# Mutational analysis of a minibinder against a DUF3368 domain-containing protein

The target is a bacterial DUF3368 domain-containing protein.

Target sequence: MADVVCDTTALQYLHQLGLLHLLPALANRVIIPPAVVDELEVGRARGYDVPDPATLDWLEIRRPSGNATLPSTPNLGVGEREVMALALEQPGLIAVLDDGLARETAQRLHLPLTGTLGLLIDAKGAGLVQQVAPLLDRLQALGFRLSARTRVAVLRLAGEEA

Starting binder sequence: MKIDFENLTDEELIEFVEEAVKENMTPEEIERDLRRQAEEDGVSEEEFEAVLEDVLEIFSLKTYRGLFDKLQ

Folding the sequences together gives this model.
């Protein structure tokens, strides 16, 4: 099983879906950088429905060494930058990112990349969820950006096309 | 593969991405090819960016090796 490093957004949506358990079921280690811990703490303090990492004993907090060179991307959050820094430092570490700019940056850096949608497809293939389609409906209701074309592609990959 | 931006169907976009994966294209090559086609067809920058975002998202999903394939 591969190790993953998660951004705040995927943790938020999996938490809101009641599916945080997918991460330790699908991955060997689930890593978050200190910036993601901080972002979750700020979100909880502001009343957002996000997980408290202290309650998740399978999470590993890991600080990037600071040696990785990232391109200048002023619109990336600090959590996203630390996720990508860890992925650059450790061959085979898979970045879990949902923001479009973050995902495009990871692609240009040739980093192994997934997101909330990829995790749901994997969960279906592993028999951890029965259907992806209703989960996509719930994600959209929660504010996850999902185009009609991307929805079709996800359902095809999950074997649920209409 | 030629993209008809004015009448782009979900099937055509997915087929374009599948060909890009088969040809082992990079995200940069995909963007360059789509931008060239958008310019030839006179597509607005806003419309081009929306299509590119979908293409790159789907490309990412199709090139990602699933975590479940590595279970056990």
């Amino acid at each position: 099983m591969a190790d993953v490093v998660c951004d705040t957004t995927a943790l938020q949506y999996l938490h809101q879906l009641g599916l945080l358990h997918l991460l330790p079921a699908l991955a060997n280690r689930v890593i978050i950088p200190p910036a993601v811990v901080d972002e979750l703490e700020v979100g909880r303090a502001r009343g957002y429905d996000v997980p408290d990492p202290a309650t998740l004993d399978w999470l590993e907090i890991r600080r990037p060494s600071g040696n990785a060179t990232l391109p200048s991307t002023p619109n990336l959050g600090v959590g996203e930058r630390e996720v990508m820094a860890l992925a650059l430092e450790q061959p085979g570490l898979i970045a879990v990112l949902d923001d479009g700019l973050a995902r495009e940056t990871a692609q240009r850096l040739h980093l192994p990349l997934t997101g909330t949608l990829g995790l749901l497809i994997d969960a279906k293939g592993a028999g951890l969820v029965q259907q992806v389609a209703p989960l996509l409906d719930r994600l959209q209701a929660l504010g996850f950006r999902l185009s009609a074309r991307t929805r079709v592609a996800v359902l095809r990959l999950a074997g649920e096309e209409a | 593969m030629k993209i008809d931006f004015e009448n782009l169907t979900d099937e055509e976009l997915i087929e374009f991405v599948e060909e890009a994966v088969k040809e082992n294209m990079t995200p940069e090559e995909i963007e360059r090819d789509l931008r060239r086609q958008a310019e030839e067809d006179g597509v607005s920058e806003e419309e081009f960016e929306a299509v590119l975002e979908d293409v790159l998202e789907i490309f990412s999903l199709k090139t990602y090796r699933g975590l479940f394939d590595k279970l056990q």

All structures and binding outcomes described here are computational predictions rather than measurements.

## Trial 1: E57T

The binder mutation E57T, in helix 3, is predicted to be helpful and gives a new incumbent, the best design so far. Glu57 forms a salt bridge with target Arg103 and rests against target Thr150, whereas the shorter, neutral threonine only grazes them. Binder Leu8 and Asp10 also lose their interactions with target Arg149. These losses do not explain the improvement.

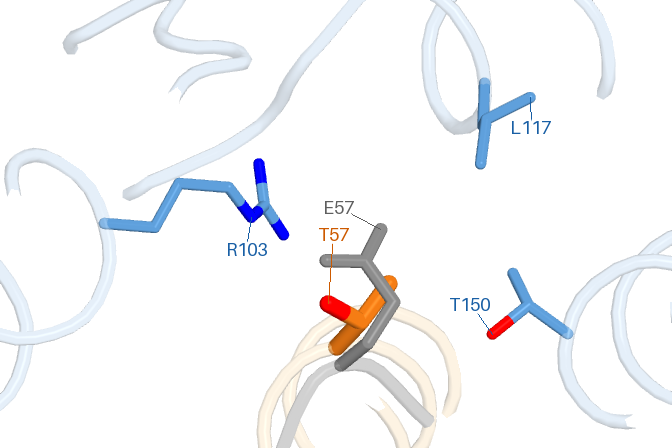
E57T beside target Arg103, Leu117 and Thr150, with the old side chain in gray, the new one in orange and target residues in blue. Dashes in these pictures mark polar contacts in a single prediction; only those that persist from model to model count as bonds in the text.

## Trial 2: L13A, L61I and R65E

Combining L13A, L61I and R65E reduces predicted binding, and the incumbent stays. In helix 1, Ala13 scarcely reaches target Arg149, against which leucine packs. In helix 3, Ile61 keeps target Leu157 but loses Leu117. Loop residue Glu65 gives up arginine's faint contacts with target Ile121, Asp122 and Leu157. Thinner nonpolar packing is a plausible cause, though no mutation is tested alone.

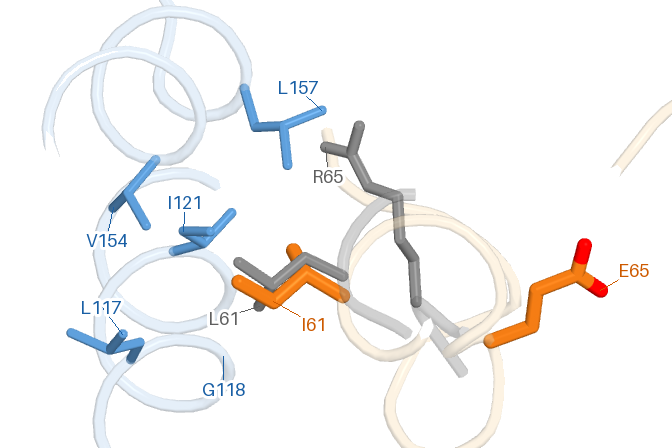
L61I and R65E with target Leu117, Gly118, Ile121, Val154 and Leu157.

## Trial 3: E11N, E53Q and Y64L

The variant carrying E11N, E53Q and Y64L underperforms in silico and is discarded. Neutral amides reduce the salt bridges of binder Glu11 (helix 1) and Glu53 (helix 3), with target Arg156 and Arg145 respectively, to hydrogen bonds. In the binder's C-terminal loop, Leu64 lies against target Leu113 and Thr114, where tyrosine meets Pro112 and Leu113. Weaker charge pairing may contribute to the result.

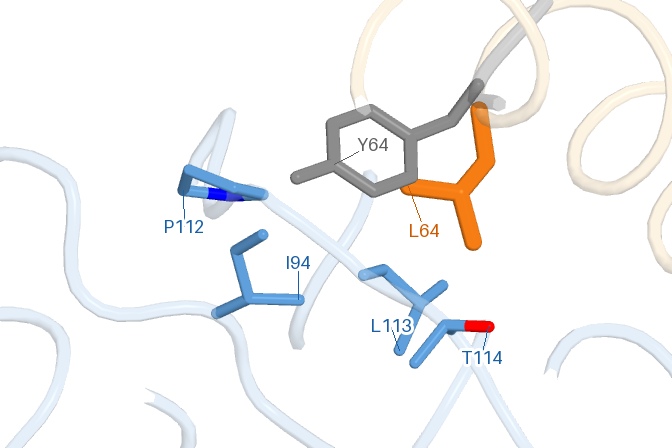
Y64L with target Ile94, Pro112, Leu113 and Thr114.

## Trial 4: L56H

L56H, in helix 3, is predicted to be harmful and is not retained. Histidine preserves the backbone hydrogen bond to target Gln107 and adds packing against Glu104 and Gln107, while binder Ile58 loses contact with target Thr150. The polar ring may disturb the seating of the helix, offsetting its local gains.

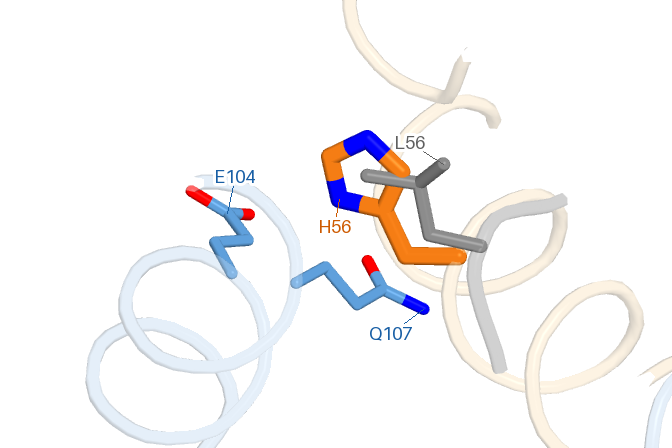
L56H beside target Glu104 and Gln107.

## Trial 5: D54A and Y64S

With D54A and Y64S, predicted binding is greatly reduced, so neither is kept. Asp54, in helix 3, hydrogen-bonds to target Ser147 and Thr150 and forms a salt bridge with Arg149; alanine merely brushes that arginine. Ser64 trades tyrosine's packing against target Pro112 and Leu113 for Thr114. Removing the aspartate's polar network is a likely cost, but its share cannot be separated from that of the loop mutation.

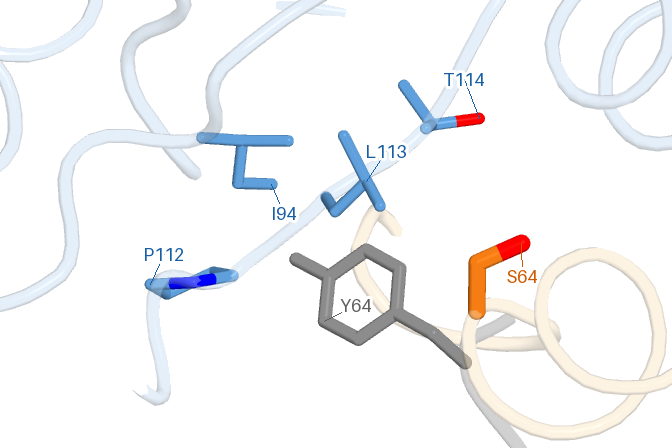
Y64S with target Ile94, Pro112, Leu113 and Thr114.

## Trial 6: E28A and D54P

The pair E28A and D54P underperforms the incumbent in silico by a wide margin and is dropped. Ala28, in helix 2, loses only marginal contacts with target Gln107, Arg108 and His110. Pro54 sits against target Arg149 and Thr150 without aspartate's polar bonds, and binder Glu53 loses its salt bridge to target Arg145. Lacking a backbone amide hydrogen, proline may also distort helix 3.

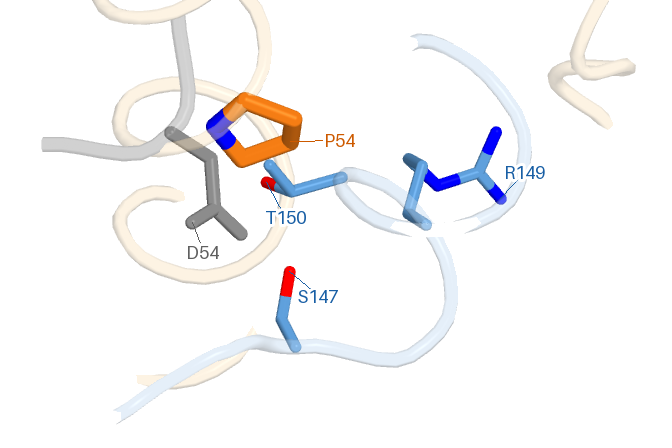
D54P with target Ser147, Arg149 and Thr150.

## Trial 7: I58V and K62L

Together, I58V and K62L in helix 3 are predicted to be harmful, leaving the incumbent in place. Binder Ile58 spans target Arg149, Thr150 and Ala153, but valine, one carbon smaller, holds only Ala153. Binder residue 62 touches target Leu157 as either lysine or leucine. The contacts suggest underfilling at position 58, although removing the lysine could also matter.

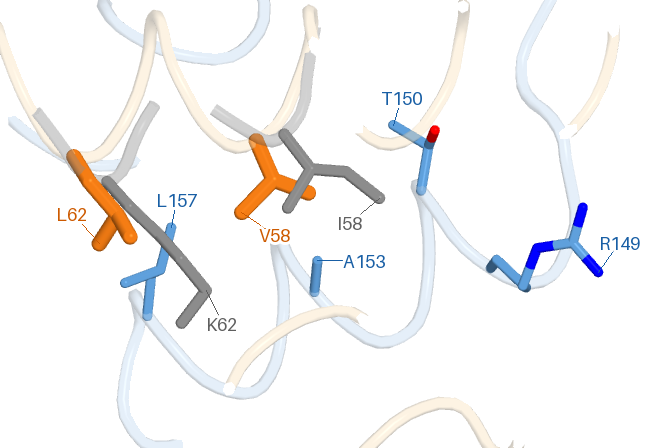
I58V and K62L with target Arg149, Thr150, Ala153 and Leu157.

## Trial 8: K62Y and Y64D

K62Y with Y64D improves predicted binding, and both join E57T in the incumbent. Tyr62 maintains the contact with target Leu157. Asp64 exchanges packing against target Pro112 and Leu113 for a salt bridge with Arg103 and a hydrogen bond and packing with Thr114.

The binder also shifts: its Thr63 bonds to target Gln107 in place of Leu56, and its Arg65 replaces Leu67 against target Ile94. A short carboxylate appears well suited to the target's arginine and threonine, but the gain belongs to the pair of mutations.

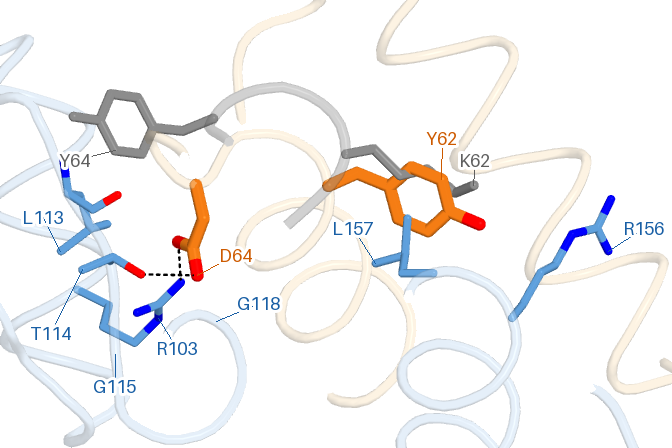
Y64D and K62Y amid target residues including Arg103, Leu113, Thr114, Arg156 and Leu157.

## Trial 9: D54L

On its own, D54L reduces predicted binding and is rejected. Leucine still lies against target Arg149 but can neither pair with its charge nor hydrogen-bond to target Ser147. Binder Ile58 also loses its contact with that arginine. This isolated mutation supports the inference that position 54 needs polar interactions as well as packing.

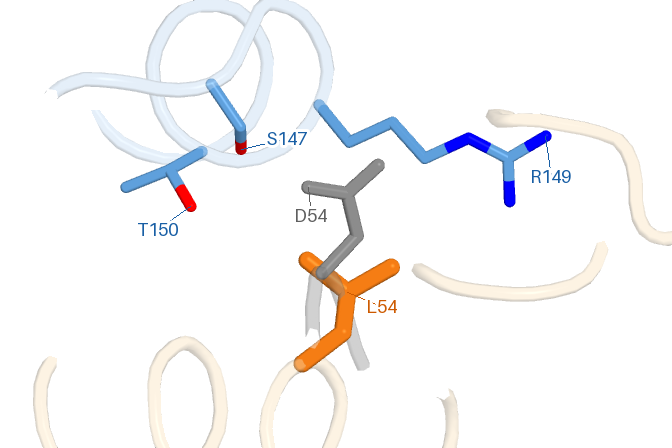
D54L with target Ser147, Arg149 and Thr150.

## Trial 10: E18Q, Y62W and D64E

A variant with E18Q, Y62W and D64E underperforms in silico, so the incumbent stands. Gln18, in helix 1, loses a faint contact with target Arg156, while Trp62 meets target Leu157 as tyrosine does. Glu64 keeps its charge but loses aspartate's bonds to target Arg103 and Thr114, settling against Leu113. The extra methylene may misplace the carboxylate, though the accompanying mutations leave this uncertain.

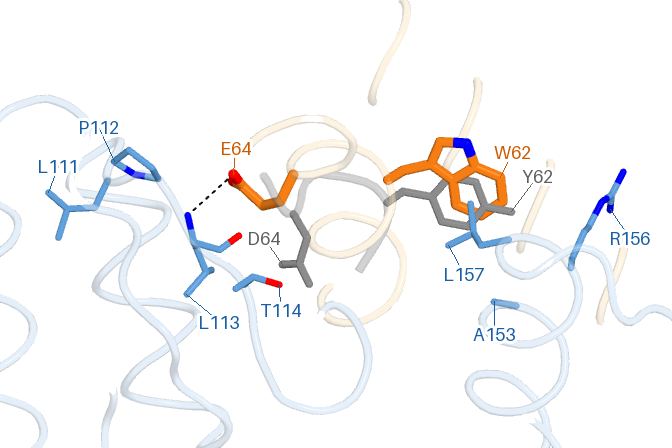
D64E and Y62W near target residues including Leu113, Thr114, Ala153 and Leu157.

## Trial 11: V51Q and F68K

V51Q and F68K are jointly predicted to be harmful, and neither is carried forward. In helix 3, Gln51 hydrogen-bonds to target Arg149, which valine hardly reaches. In the loop, Phe68 covers target Asp122, Gly125 and Ala126, whereas lysine retains only packing against Asp122, with no salt bridge. Losing a flat ring over these small residues may outweigh the new bond.

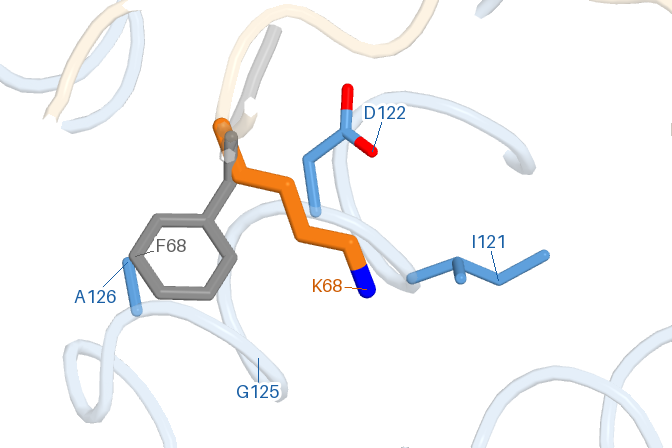
F68K with target Ile121, Asp122, Gly125 and Ala126.

## Trial 12: D54E and Y62W

Introducing D54E and Y62W reduces predicted binding, and both are set aside. Glu54 preserves the salt bridge with target Arg149 but loses the packing against it and the hydrogen bond to target Ser147. Trp62 extends its contact from target Leu157 to Ala153 and Arg156. Charge alone may be insufficient at position 54, although tryptophan, also present in trial 10, could itself be unfavorable.

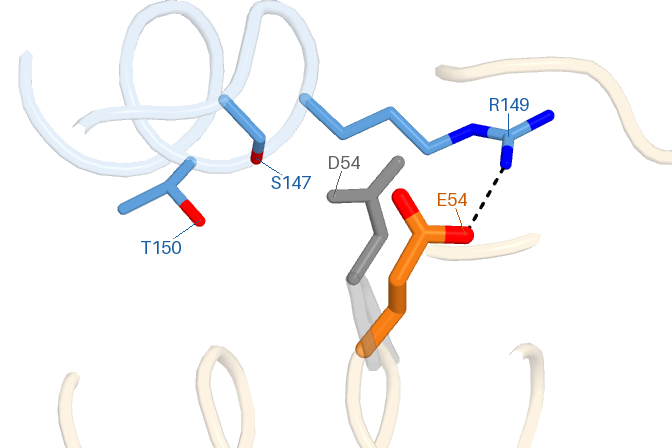
D54E with target Ser147, Arg149 and Thr150.

## Trial 13: I14V, E15D and A50E

The combination of I14V, E15D and A50E outperforms the incumbent in silico and replaces it. In helix 1, Val14 retains isoleucine's packing against target Val152, Ala153 and Arg156. Asp15 forms a salt bridge with that arginine, whereas Glu15 has no lasting target contact. Position 50, in helix 3, stays off the interface, and binder Asp10 gains contact with target Ala148. The new charge pair is a plausible contributor, but its effect is not isolated.

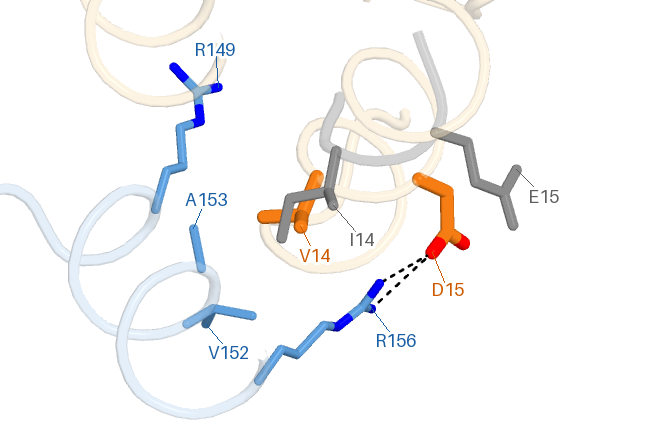
I14V and E15D with target Arg149, Val152, Ala153 and Arg156.

## Trial 14: E53N and L67F

Pairing E53N with L67F is predicted to be harmful, and the incumbent is kept. Asn53 loses glutamate's salt bridge with target Arg145. In the loop, Phe67 preserves leucine's packing against target Val4, Leu26 and Leu119 and its backbone hydrogen bond to Asp122, adding packing against Ala27 and Asp122. Either the lost charge pair or crowding by the larger ring could be responsible.

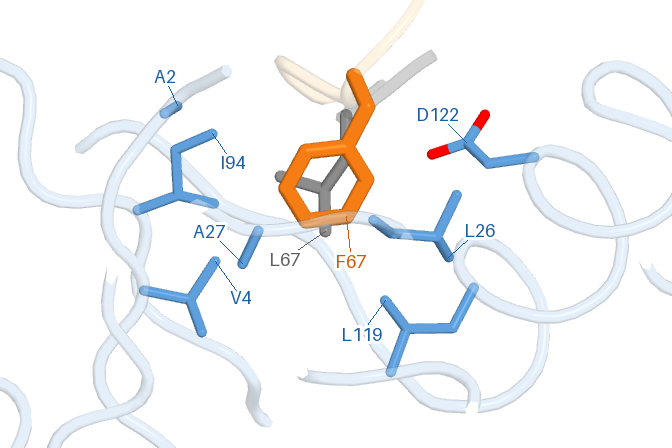
L67F among target residues including Val4, Leu26, Ala27, Leu119 and Asp122.

## Trial 15: F48Y

F48Y, in helix 3, leaves predicted binding essentially unchanged and is not adopted. Neither ring makes a persistent contact with the target, which is consistent with the added hydroxyl having little effect.

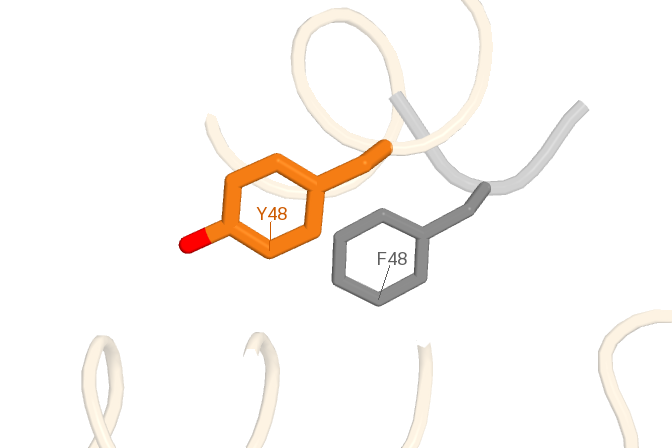
F48Y, with no target residue near enough to be drawn.

## Trial 16: L71M

L71M, near the end of the C-terminal loop, is predicted to be harmless but brings no clear gain, so leucine stays. Neither side chain engages the target consistently, which probably explains the tolerance.

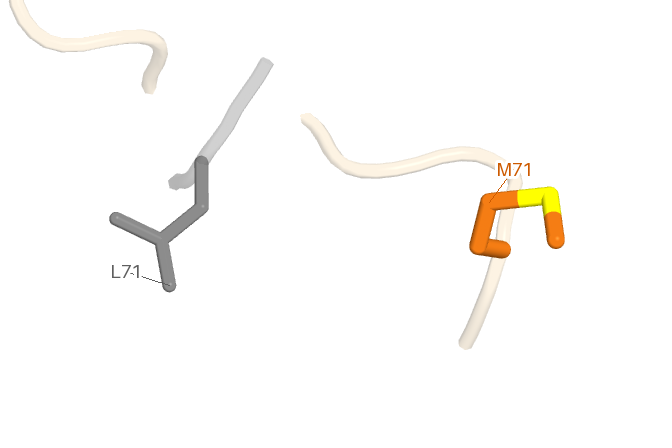
L71M, with the old binder superposed on the new pose and no target residue near enough to be drawn.

## The final design: I14V, E15D, A50E, E57T, K62Y and Y64D

The best design overall is the incumbent from trial 13, which also carries the mutations of trials 1 and 8. It far outperforms the starting binder in silico, and its interface is predicted with confidence.

Final binder sequence: MKIDFENLTDEELVDFVEEAVKENMTPEEIERDLRRQAEEDGVSEEEFEEVLEDVLTIFSLYTDRGLFDKLQ

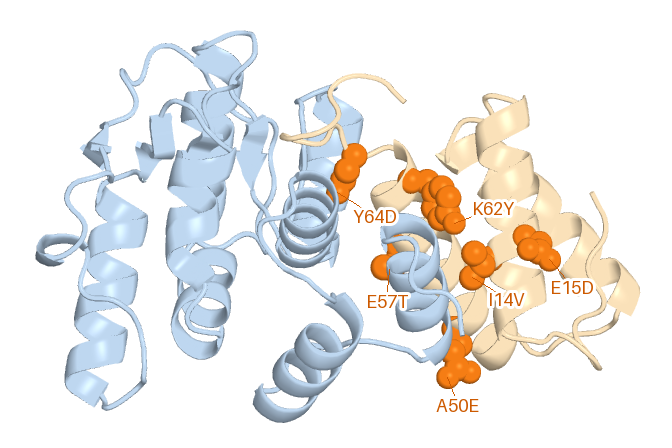
The final complex, with the target in pale blue, the binder in pale orange and side chains that differ from the start as orange spheres.

## What the target wants from a binder

The predictions favor acidic binder residues facing the target's arginines: Asp10 and Asp54 at Arg149, Asp15 and Glu18 at Arg156, Glu53 at Arg145, and Asp64 at Arg103. The evidence is strongest for Asp54, which also bonds to target Ser147, since every variant replacing it underperforms in silico. Aspartate appears preferable to glutamate at binder positions 15, 54 and 64, although each comparison includes other mutations. Position 57 is an exception, with threonine favored over a salt-bridging glutamate.

Nonpolar packing completes the modelled interface. Binder Leu13, Val14, Ile58 and Tyr62 line the target helix from Arg149 to Leu157, and binder Leu61 meets target Leu117. In the binder's loop, Leu67 lies against target Val4, Leu26 and Leu119, while the ring of Phe68 covers target Gly125 and Ala126.

The predictions disfavor replacing binder Asp54 or placing histidine at 56. With less certainty, because the mutations come in groups, they also disfavor neutralizing Glu53, shrinking Leu13 or Ile58, and introducing isoleucine at 61, tryptophan at 62 or lysine at 68.